Designing a minibinder for the thiosulfate sulfurtransferase GlpE

Target, bacterial GlpE: MSTFKHLSVDQAQQLLQDDNCQIVDIRDQQSYSLNHIEGATHLHNENVAGFVDAADKNAPLIVYCYHGNSSQGAAQYFANQGFAEVYSMDGGFEQWRQLYPSVSDN

Starting binder: EETIEIYFPLDDIFVYIVRVGGRYYEMNNRELEELIEAFERGEEEEFLRRPRPKYRRFEYFYYRYRRRR

Backbone model:
């Protein structure tokens, strides 16, 4: 599979109940530290390659950003890297925070 | 135009190239989200008036963002 799929916030919440599901946050560090989806790995220029090298590429991967726009490009990148099941979350963190709990790095 | 073209380079998920009005602009994730908000309000030209480097070479995947309003 060489492309990603769209995922609603509600579908993301359901998929994340599977312990196998991976989730990554591509927003800036300050946004991530302030508030993010529990279990989300913060990705940035310095750790993307390491994440790709270490990740289970057969497990579902959810990618989210601020509103669901830049996460589409990132999701396509991961699909090209061999991830078999990649999602971009529509609405991004801003929609997630209206509906579901989130955590902070303090 | 009711669309903007968004290009994401194959090797960097944190930089975006956007084509608006025949010109190309390089921006990061946050700037892209700000541009889309301005575009929804019809204010993209004022947003893009700020100076920024013009990106000249890239390999990319492409999609077209359509205005919702």
């Amino acid at each position: 599979m060489s492309t990603f799929k769209h995922l609603s916030v509600d579908q993301a919440q359901q998929l994340l109940q599977d312990d196998n599901c991976q989730i990554v946050d591509i927003r800036d560090q300050q946004s991530y530290s302030l508030n993010h989806i529990e279990g989300a790995t913060h990705l940035h220029n310095e750790n993307v390659a390491g994440f790709v090298d270490a990740a289970d590429k057969n497990a579902p991967l959810i990618v989210y950003c601020y509103h669901g726009n830049s996460s589409q490009g990132a999701a396509q990148y991961f699909a090209n890297q061999g991830f078999a099941e990649v999602y971009s979350m529509d609405g991004g963190f801003e929609q997630w925070r209206q509906l579901y709990p989130s955590v902070s790095d303090n | 135009e009711e669309t903007i073209e968004i290009y994401f380079p194959l090797d960097d998920i944190f930089v975006y190239i956007v084509r608006v009005g025949g010109r190309y602009y390089e921006m990061n994730n946050r700037e892209l989200e700000e541009l889309i908000e301005a575009f929804e309000r019809g204010e993209e030209e004022e947003f893009l008036r700020r100076p920024r480097p013009k990106y000249r070479r890239f390999e990319y995947f492409y999609y077209r963002y359509r205005r919702r309003r």

Every structure and effect on binding here is a computed prediction, not a measurement.

1. Q: The starting binder is the first parent, the design to beat. Its loop residue Ile13 rests on target Ala74, Tyr77 and Phe78, while Glu33, in its helix, contacts target Tyr66 and His67 and hydrogen-bonds to Asn69. What follows from mutating isoleucine 13 to lysine and glutamate 33 to glutamine?
A: Predicted binding is reduced, and the parent stays. No reliable pose emerges. A charge against a hydrophobic patch, or the loss of the acid at 33, could be responsible.

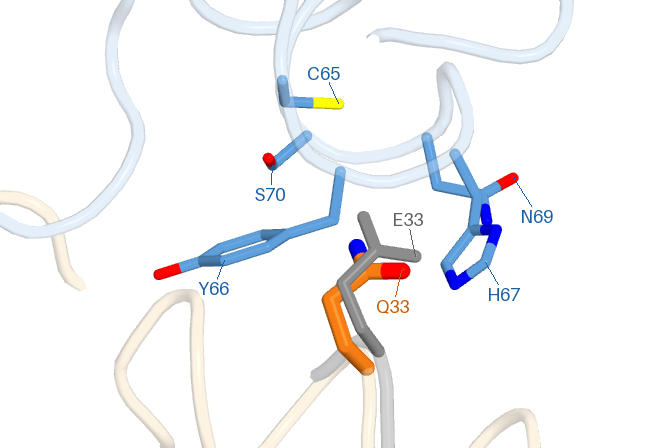
Glutamate 33 to glutamine, laid onto the parent's pose near target Tyr66, His67 and Asn69, with the old side chain gray, the new one orange and the target blue. Here and below, any dashes link polar atoms that lie close in one sampled model; the description keeps to bonds found in a majority of the models.

2. Q: Binder Phe8, on the first strand, lies against target Gly73. Arg30, in the helix, forms a salt bridge with target Asp28, hydrogen-bonds to Ser31 and touches Tyr66. What about phenylalanine 8 to tryptophan, arginine 30 to isoleucine and glutamate 33 to histidine?
A: The set is predicted to be harmful and is dropped. Its placement is uncertain, but isoleucine cannot supply arginine's polar bonds, and the acid at 33 is again missing.

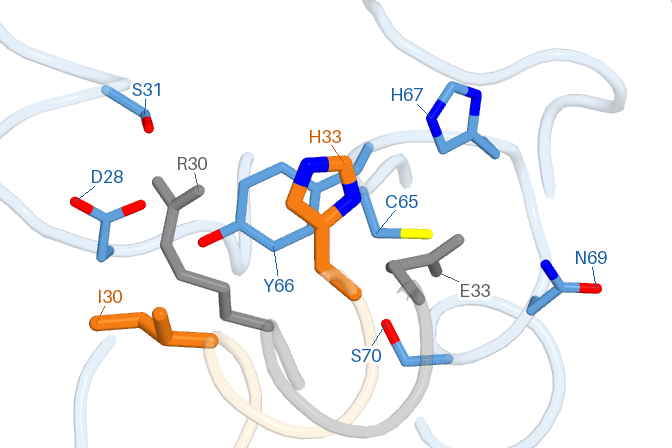
Glutamate 33 to histidine and arginine 30 to isoleucine, near target Asp28, Ser31, Tyr66 and Asn69.

3. Q: Binder Phe14 reaches from the loop to target Ile26, Leu43, His44, Asn45 and Val48. Glu37 grazes target His67, and Tyr63, on the last strand, meets Gln72. How do phenylalanine 8 to isoleucine, phenylalanine 14 to tyrosine, glutamate 37 to aspartate and tyrosine 63 to alanine fare?
A: The variant is predicted to bind worse and is discarded. With no dependable pose, blame is hard to assign, though a hydroxyl may fit poorly in Phe14's largely hydrophobic pocket.

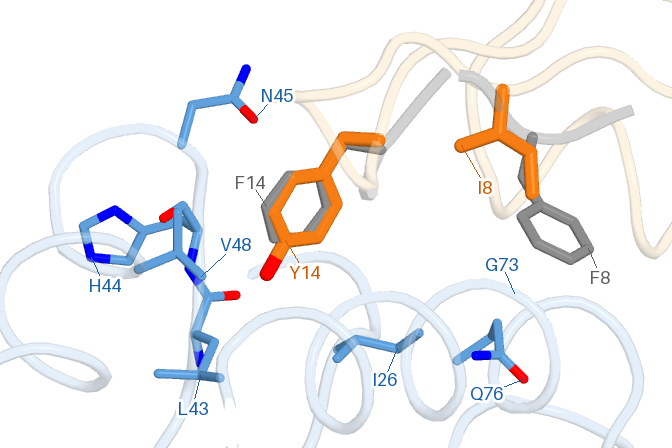
Phenylalanine 14 to tyrosine and phenylalanine 8 to isoleucine, with target Ile26, Leu43, Val48 and Gly73.

4. Q: With binder Phe8 against target Gly73 and Glu37 at the edge of target His67, what do phenylalanine 8 to glutamine and glutamate 37 to asparagine do?
A: Predicted binding is essentially unchanged, so the parent stays. Gln8 touches target Ser70 and Gly73 and hydrogen-bonds to the Ala74 backbone, Asn37 still grazes His67, and binder Phe61 gains contact with Gly73. Position 8 apparently needs no aromatic ring.

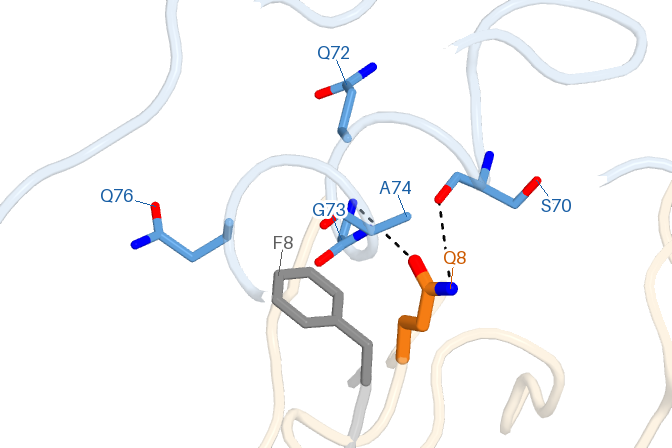
Phenylalanine 8 to glutamine, beside target Ser70, Gly73 and Ala74.

5. Q: Binder Asn29, in the helix, hydrogen-bonds to the target's Ile26 backbone and touches Ser70, while Phe61, on the last strand, rests on target Gln76. What comes of phenylalanine 8 to asparagine, asparagine 29 to tyrosine, glutamate 33 to threonine and phenylalanine 61 to tyrosine?
A: The modelled interface deteriorates, and none is kept. The binder finds no convincing position. Tyr29 may be too bulky, and Thr33 lacks the acid.

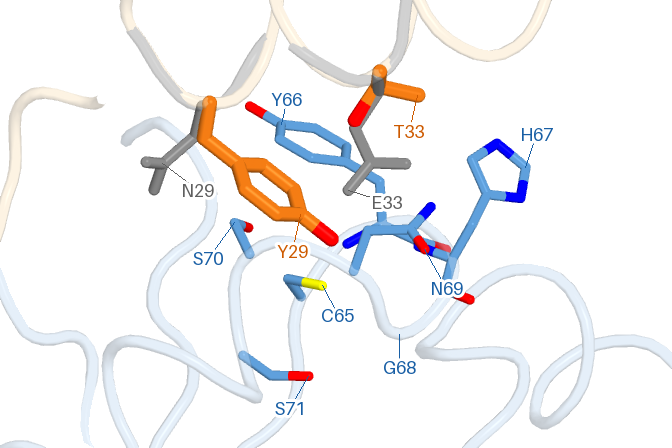
Asparagine 29 to tyrosine and glutamate 33 to threonine, laid onto the parent's pose beside target Cys65 through Ser71.

6. Q: Binder Ile13 covers target Ala74, Tyr77 and Phe78. What is the effect of isoleucine 13 to proline alone?
A: Predicted binding is improved, making this the new parent. Pro13 keeps Ala74 and Tyr77 but gives up Phe78. Extra contact does not explain the gain, so proline may instead stiffen the loop that presents binder Phe14.

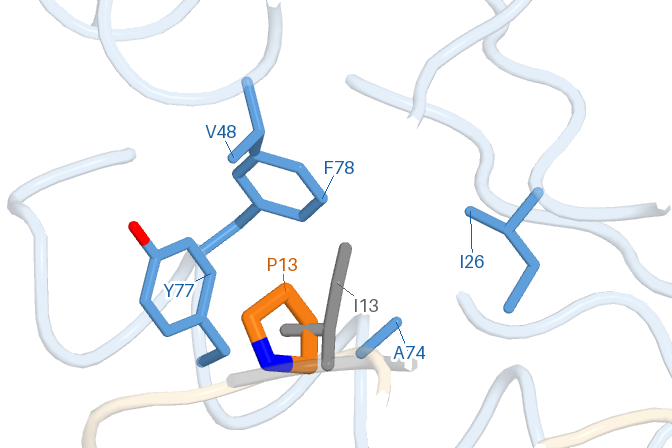
Isoleucine 13 to proline, with target Ala74, Tyr77 and Phe78.

7. Q: Binder Leu10 brushes target Tyr77 and Asn80, Pro13 sits on Ala74 and Tyr77, and Ile36, in the helix, leans on target Asn69. How about leucine 10 to tyrosine, proline 13 to tryptophan and isoleucine 36 to leucine?
A: This variant is predicted to bind far worse and is dropped. No trustworthy pose remains. The large rings may crowd the loop, which also loses proline's rigidity.

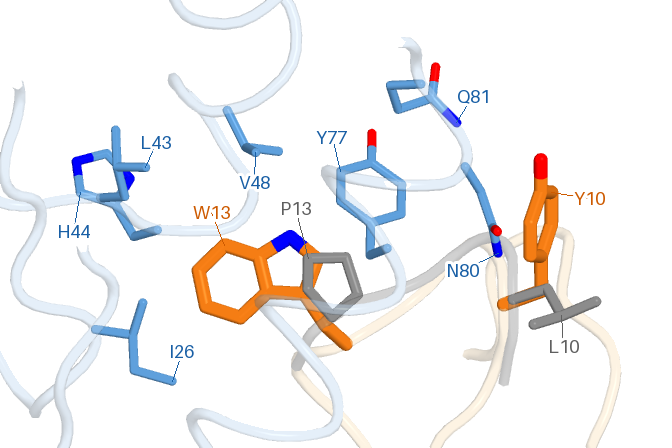
Proline 13 to tryptophan and leucine 10 to tyrosine, near target Val48, Tyr77 and Asn80.

8. Q: Binder Asp11 skims target Tyr77, which Pro13 also contacts, and Glu34 has no steady partner. What results from aspartate 11 to asparagine, proline 13 to leucine and glutamate 34 to arginine?
A: Predicted binding is reduced, and the parent stands. The pose is unresolved. Losing proline plausibly undoes the gain of step 6, though the charge changes may contribute.

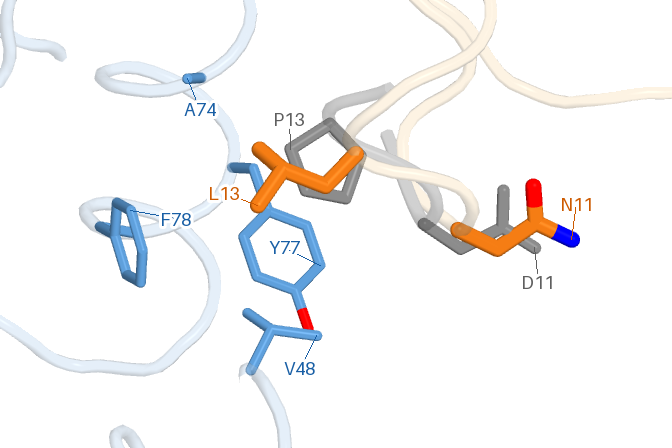
Proline 13 to leucine and aspartate 11 to asparagine, with target Ala74, Tyr77 and Phe78.

9. Q: Binder Phe8 touches target Gly73, and Leu32 touches Ser70. Glu33 now contacts target Tyr66, His67 and Asn69, hydrogen-bonding to Asn69 and to the backbone there and at Ser70. What about phenylalanine 8 to valine, leucine 32 to phenylalanine and glutamate 33 to aspartate?
A: The modelled interface improves, and all three carry forward. Val8 has no lasting contact, while Phe32 covers target Asn69 and Ser70. Asp33 reaches target Cys65 and hydrogen-bonds to the backbone of Tyr66, His67, Gly68 and Ser70, and to the Ser70 side chain. Its own backbone bonds to Asn69, as does binder Glu37. The shorter acid probably nests better among the target loop's backbone NH groups, though its share is not isolated.

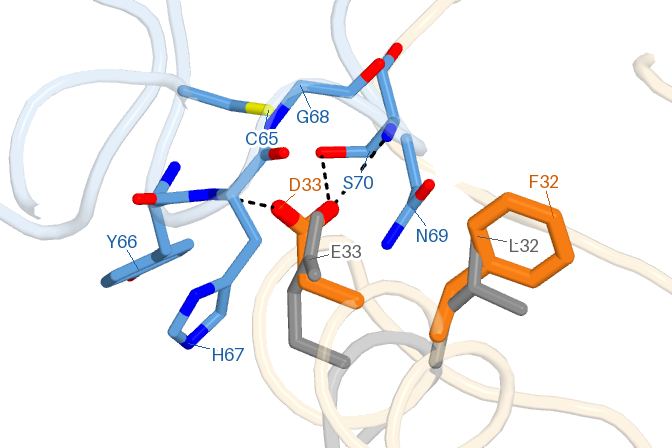
Glutamate 33 to aspartate and leucine 32 to phenylalanine, against target Cys65 through Ser70.

10. Q: Binder Asn29 bonds to the target's Ile26 backbone, and Phe32 lies over target Asn69 and Ser70. What happens with asparagine 29 to lysine and phenylalanine 32 to glycine?
A: The pair is predicted to be very harmful and is discarded. There is no credible pose. Lysine may not fit where the small amide does, and glycine removes packing and tends to destabilize helices.

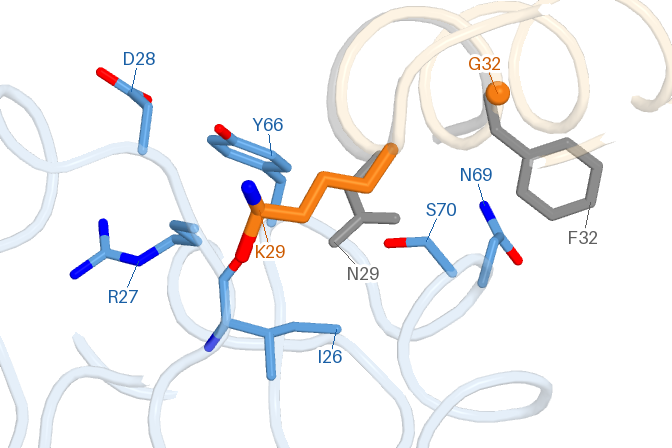
Asparagine 29 to lysine and phenylalanine 32 to glycine, near target Ile26, Asn69 and Ser70.

11. Q: Binder Phe14 fills the pocket by target Ile26 and Leu43, Asn29 bonds to Ile26, and Glu37 contacts target His67 and bonds to Asn69. How do phenylalanine 14 to methionine, asparagine 29 to lysine and glutamate 37 to aspartate fare?
A: Predicted binding is sharply reduced, so the parent stays. Again the binder cannot be placed reliably. Lys29, shared with step 10, is a suspect, but so are the missing ring and the shortened acid.

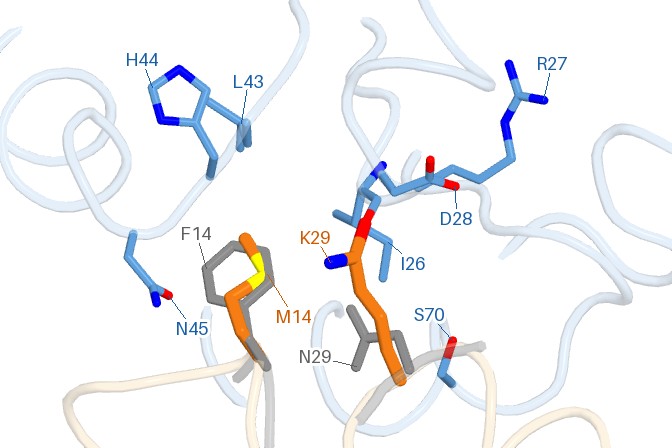
Phenylalanine 14 to methionine and asparagine 29 to lysine, with target Ile26, Leu43, His44 and Asn45.

12. Q: Binder Leu10 only skims target Tyr77, Asn80 and Gln81, and Glu40, in the helix, has no steady contact. What do leucine 10 to valine and glutamate 40 to asparagine do?
A: The variant is predicted to bind better and becomes the parent. Val10 just brushes target Tyr77 and Asn40 has no stable partner, so the contacts do not explain the gain.

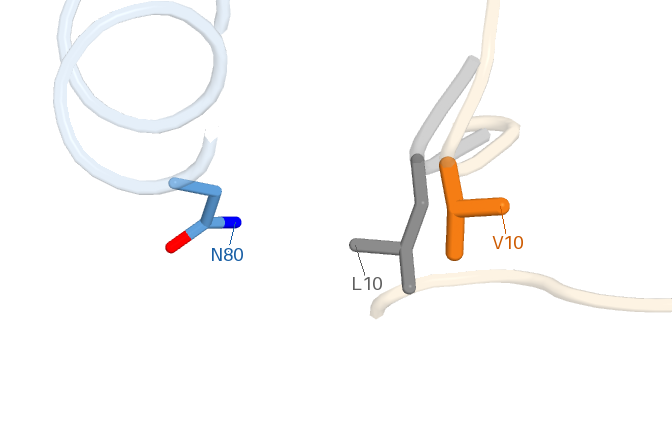
Leucine 10 to valine, near target Asn80.

13. Q: The binder's strand residues Ile6, Tyr63 and Tyr65 have no steady contacts in this parent, and Asp11 grazes target Tyr77. What follows from isoleucine 6 to valine, aspartate 11 to asparagine, tyrosine 63 to leucine and tyrosine 65 to phenylalanine?
A: Together they are predicted to be helpful, and all are kept. Leu63 meets target Gln76 and Phe65 meets Asn69 and Gln72, while positions 6 and 11 engage no more than before. Binder Tyr16 gains target Gly73, and Phe61 gains Gln76 and Tyr77, although Asp33 loses its bond to Gly68. The less polar sheet seems to settle closer to the target helix.

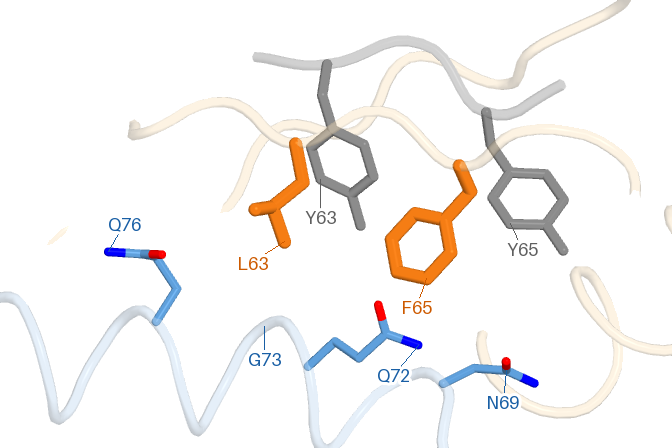
Tyrosine 63 to leucine and tyrosine 65 to phenylalanine, facing target Asn69, Gln72 and Gln76.

14. Q: Binder Thr3, on the first strand, has no steady partner, and Asp12 lightly touches target Asn45. What about threonine 3 to glutamate and aspartate 12 to asparagine?
A: Predicted binding is reduced, and both are dropped. Their contacts stay the same, and binder Asp33 even regains its bond to target Gly68, leaving the decline unexplained.

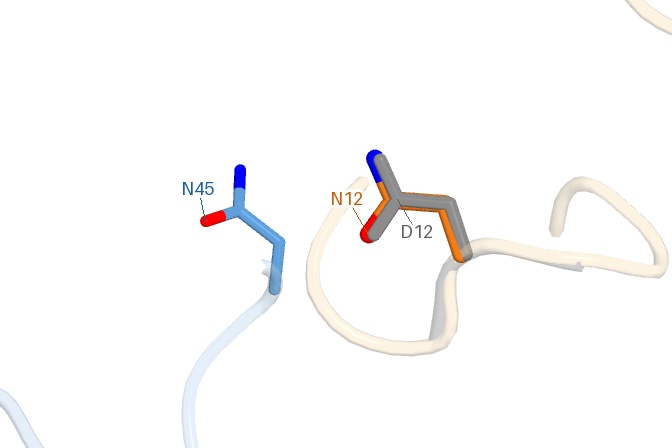
Aspartate 12 to asparagine, beside target Asn45.

15. Q: Binder Tyr16, on the second strand, hydrogen-bonds to the target's Ser70 backbone and rests on Ser70 and Gly73. Asn29 bonds to target Ile26, and Glu37 to Asn69. What comes of tyrosine 16 to alanine, asparagine 29 to glutamine and glutamate 37 to tyrosine?
A: The modelled interface deteriorates badly, and the parent stays. Ala16 loses touch with the target, and Tyr37 keeps His67 but not the Asn69 bond. Gln29 still bonds to Ile26 and adds bonds to Ser70. Among other shifts, binder Arg30 loses its bond to target Ser31, and Phe32 leaves Asn69. The losses at 16 and 37 likely outweigh the new contacts.

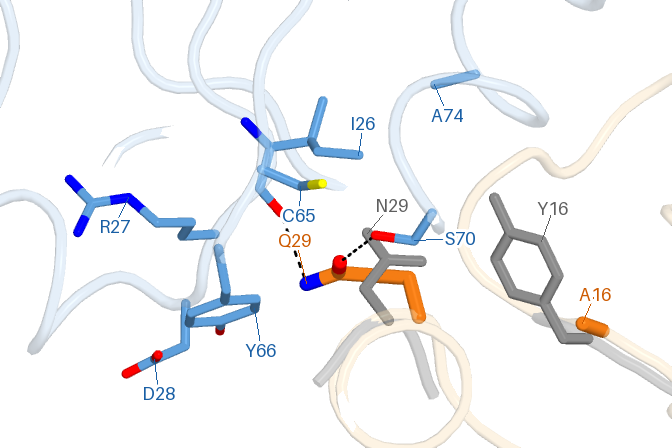
Asparagine 29 to glutamine and tyrosine 16 to alanine, with target Ile26, Ser70 and Ala74.

16. Q: Binder Glu2, near the chain's start, has no steady target contact. What does glutamate 2 to aspartate do?
A: It is predicted to be harmless but no help, and is not kept. Asp2 also stays clear of the target, with the same charge.

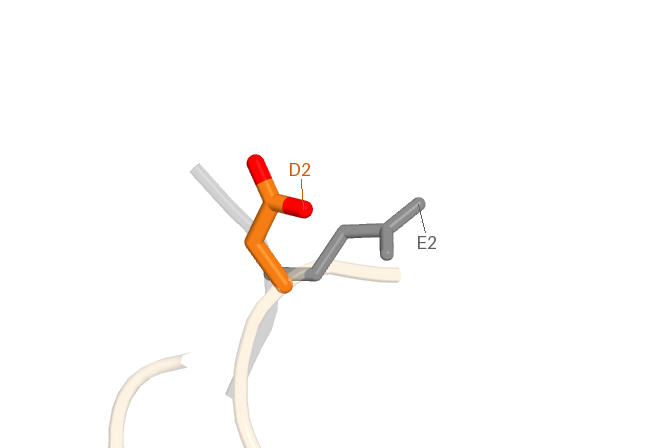
Glutamate 2 to aspartate, with no target residue near enough to draw.

17. Q: Like Glu2, the binder's helix residue Glu34 has no steady partner. How does glutamate 2 to aspartate fare alongside glutamate 34 to aspartate?
A: Predicted binding is about unchanged, and the parent remains. Asp2 stays unengaged and Asp34 merely grazes target His67, probably too lightly to matter.

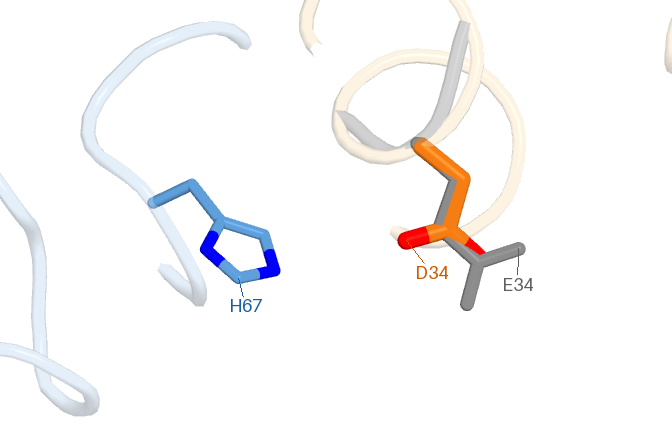
Glutamate 34 to aspartate, near target His67.

The best design is the one from step 13, which also inherits the mutations of steps 6, 9 and 12. It is predicted to bind far better than the starting binder, with a confidently modelled interface.

Final binder: EETIEVYVPVNDPFVYIVRVGGRYYEMNNREFDELIEAFNRGEEEEFLRRPRPKYRRFEYFYLRFRRRR

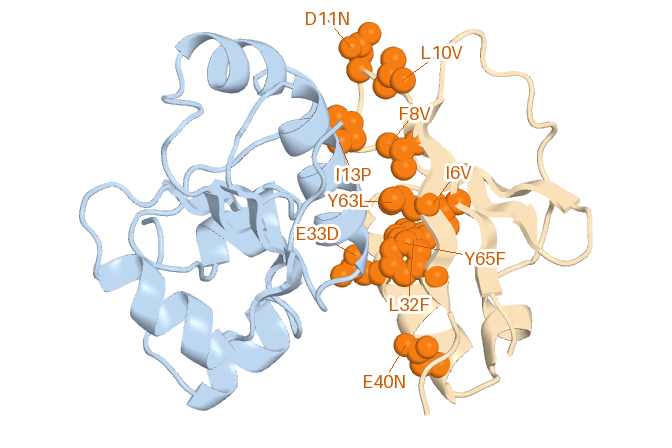
The final complex, with the target pale blue, the binder pale orange and side chains that differ from the start as orange spheres.

What does GlpE want from a binder? The predictions favor a short acid at binder position 33, nested against the backbone of target Cys65 through Ser70. Around it, they favor an aromatic ring at 32, hydrophobic Ile36 and a long acid at 37, all meeting target Asn69. An amide at 29 bonds to the target's Ile26 backbone, and Arg30 pairs with target Asp28.

In the binder's loop, they favor proline at 13 against target Ala74 and Tyr77, and phenylalanine at 14 in the pocket by Ile26, Leu43 and Val48. On its sheet, they favor Tyr16 bonding to target Ser70, with hydrophobic side chains at 61, 63 and 65 along target Asn69, Gln72, Gln76 and Tyr77. Binder positions 2 and 8 appear more forgiving.

The predictions disfavor losing the acid at 33, lysine or tyrosine at 29, replacing Pro13 or Phe14, and trimming away the side chains at 16 or 32. These warnings come from combined mutations, so each is an inference. Of the favored changes, only proline at 13 is tested alone.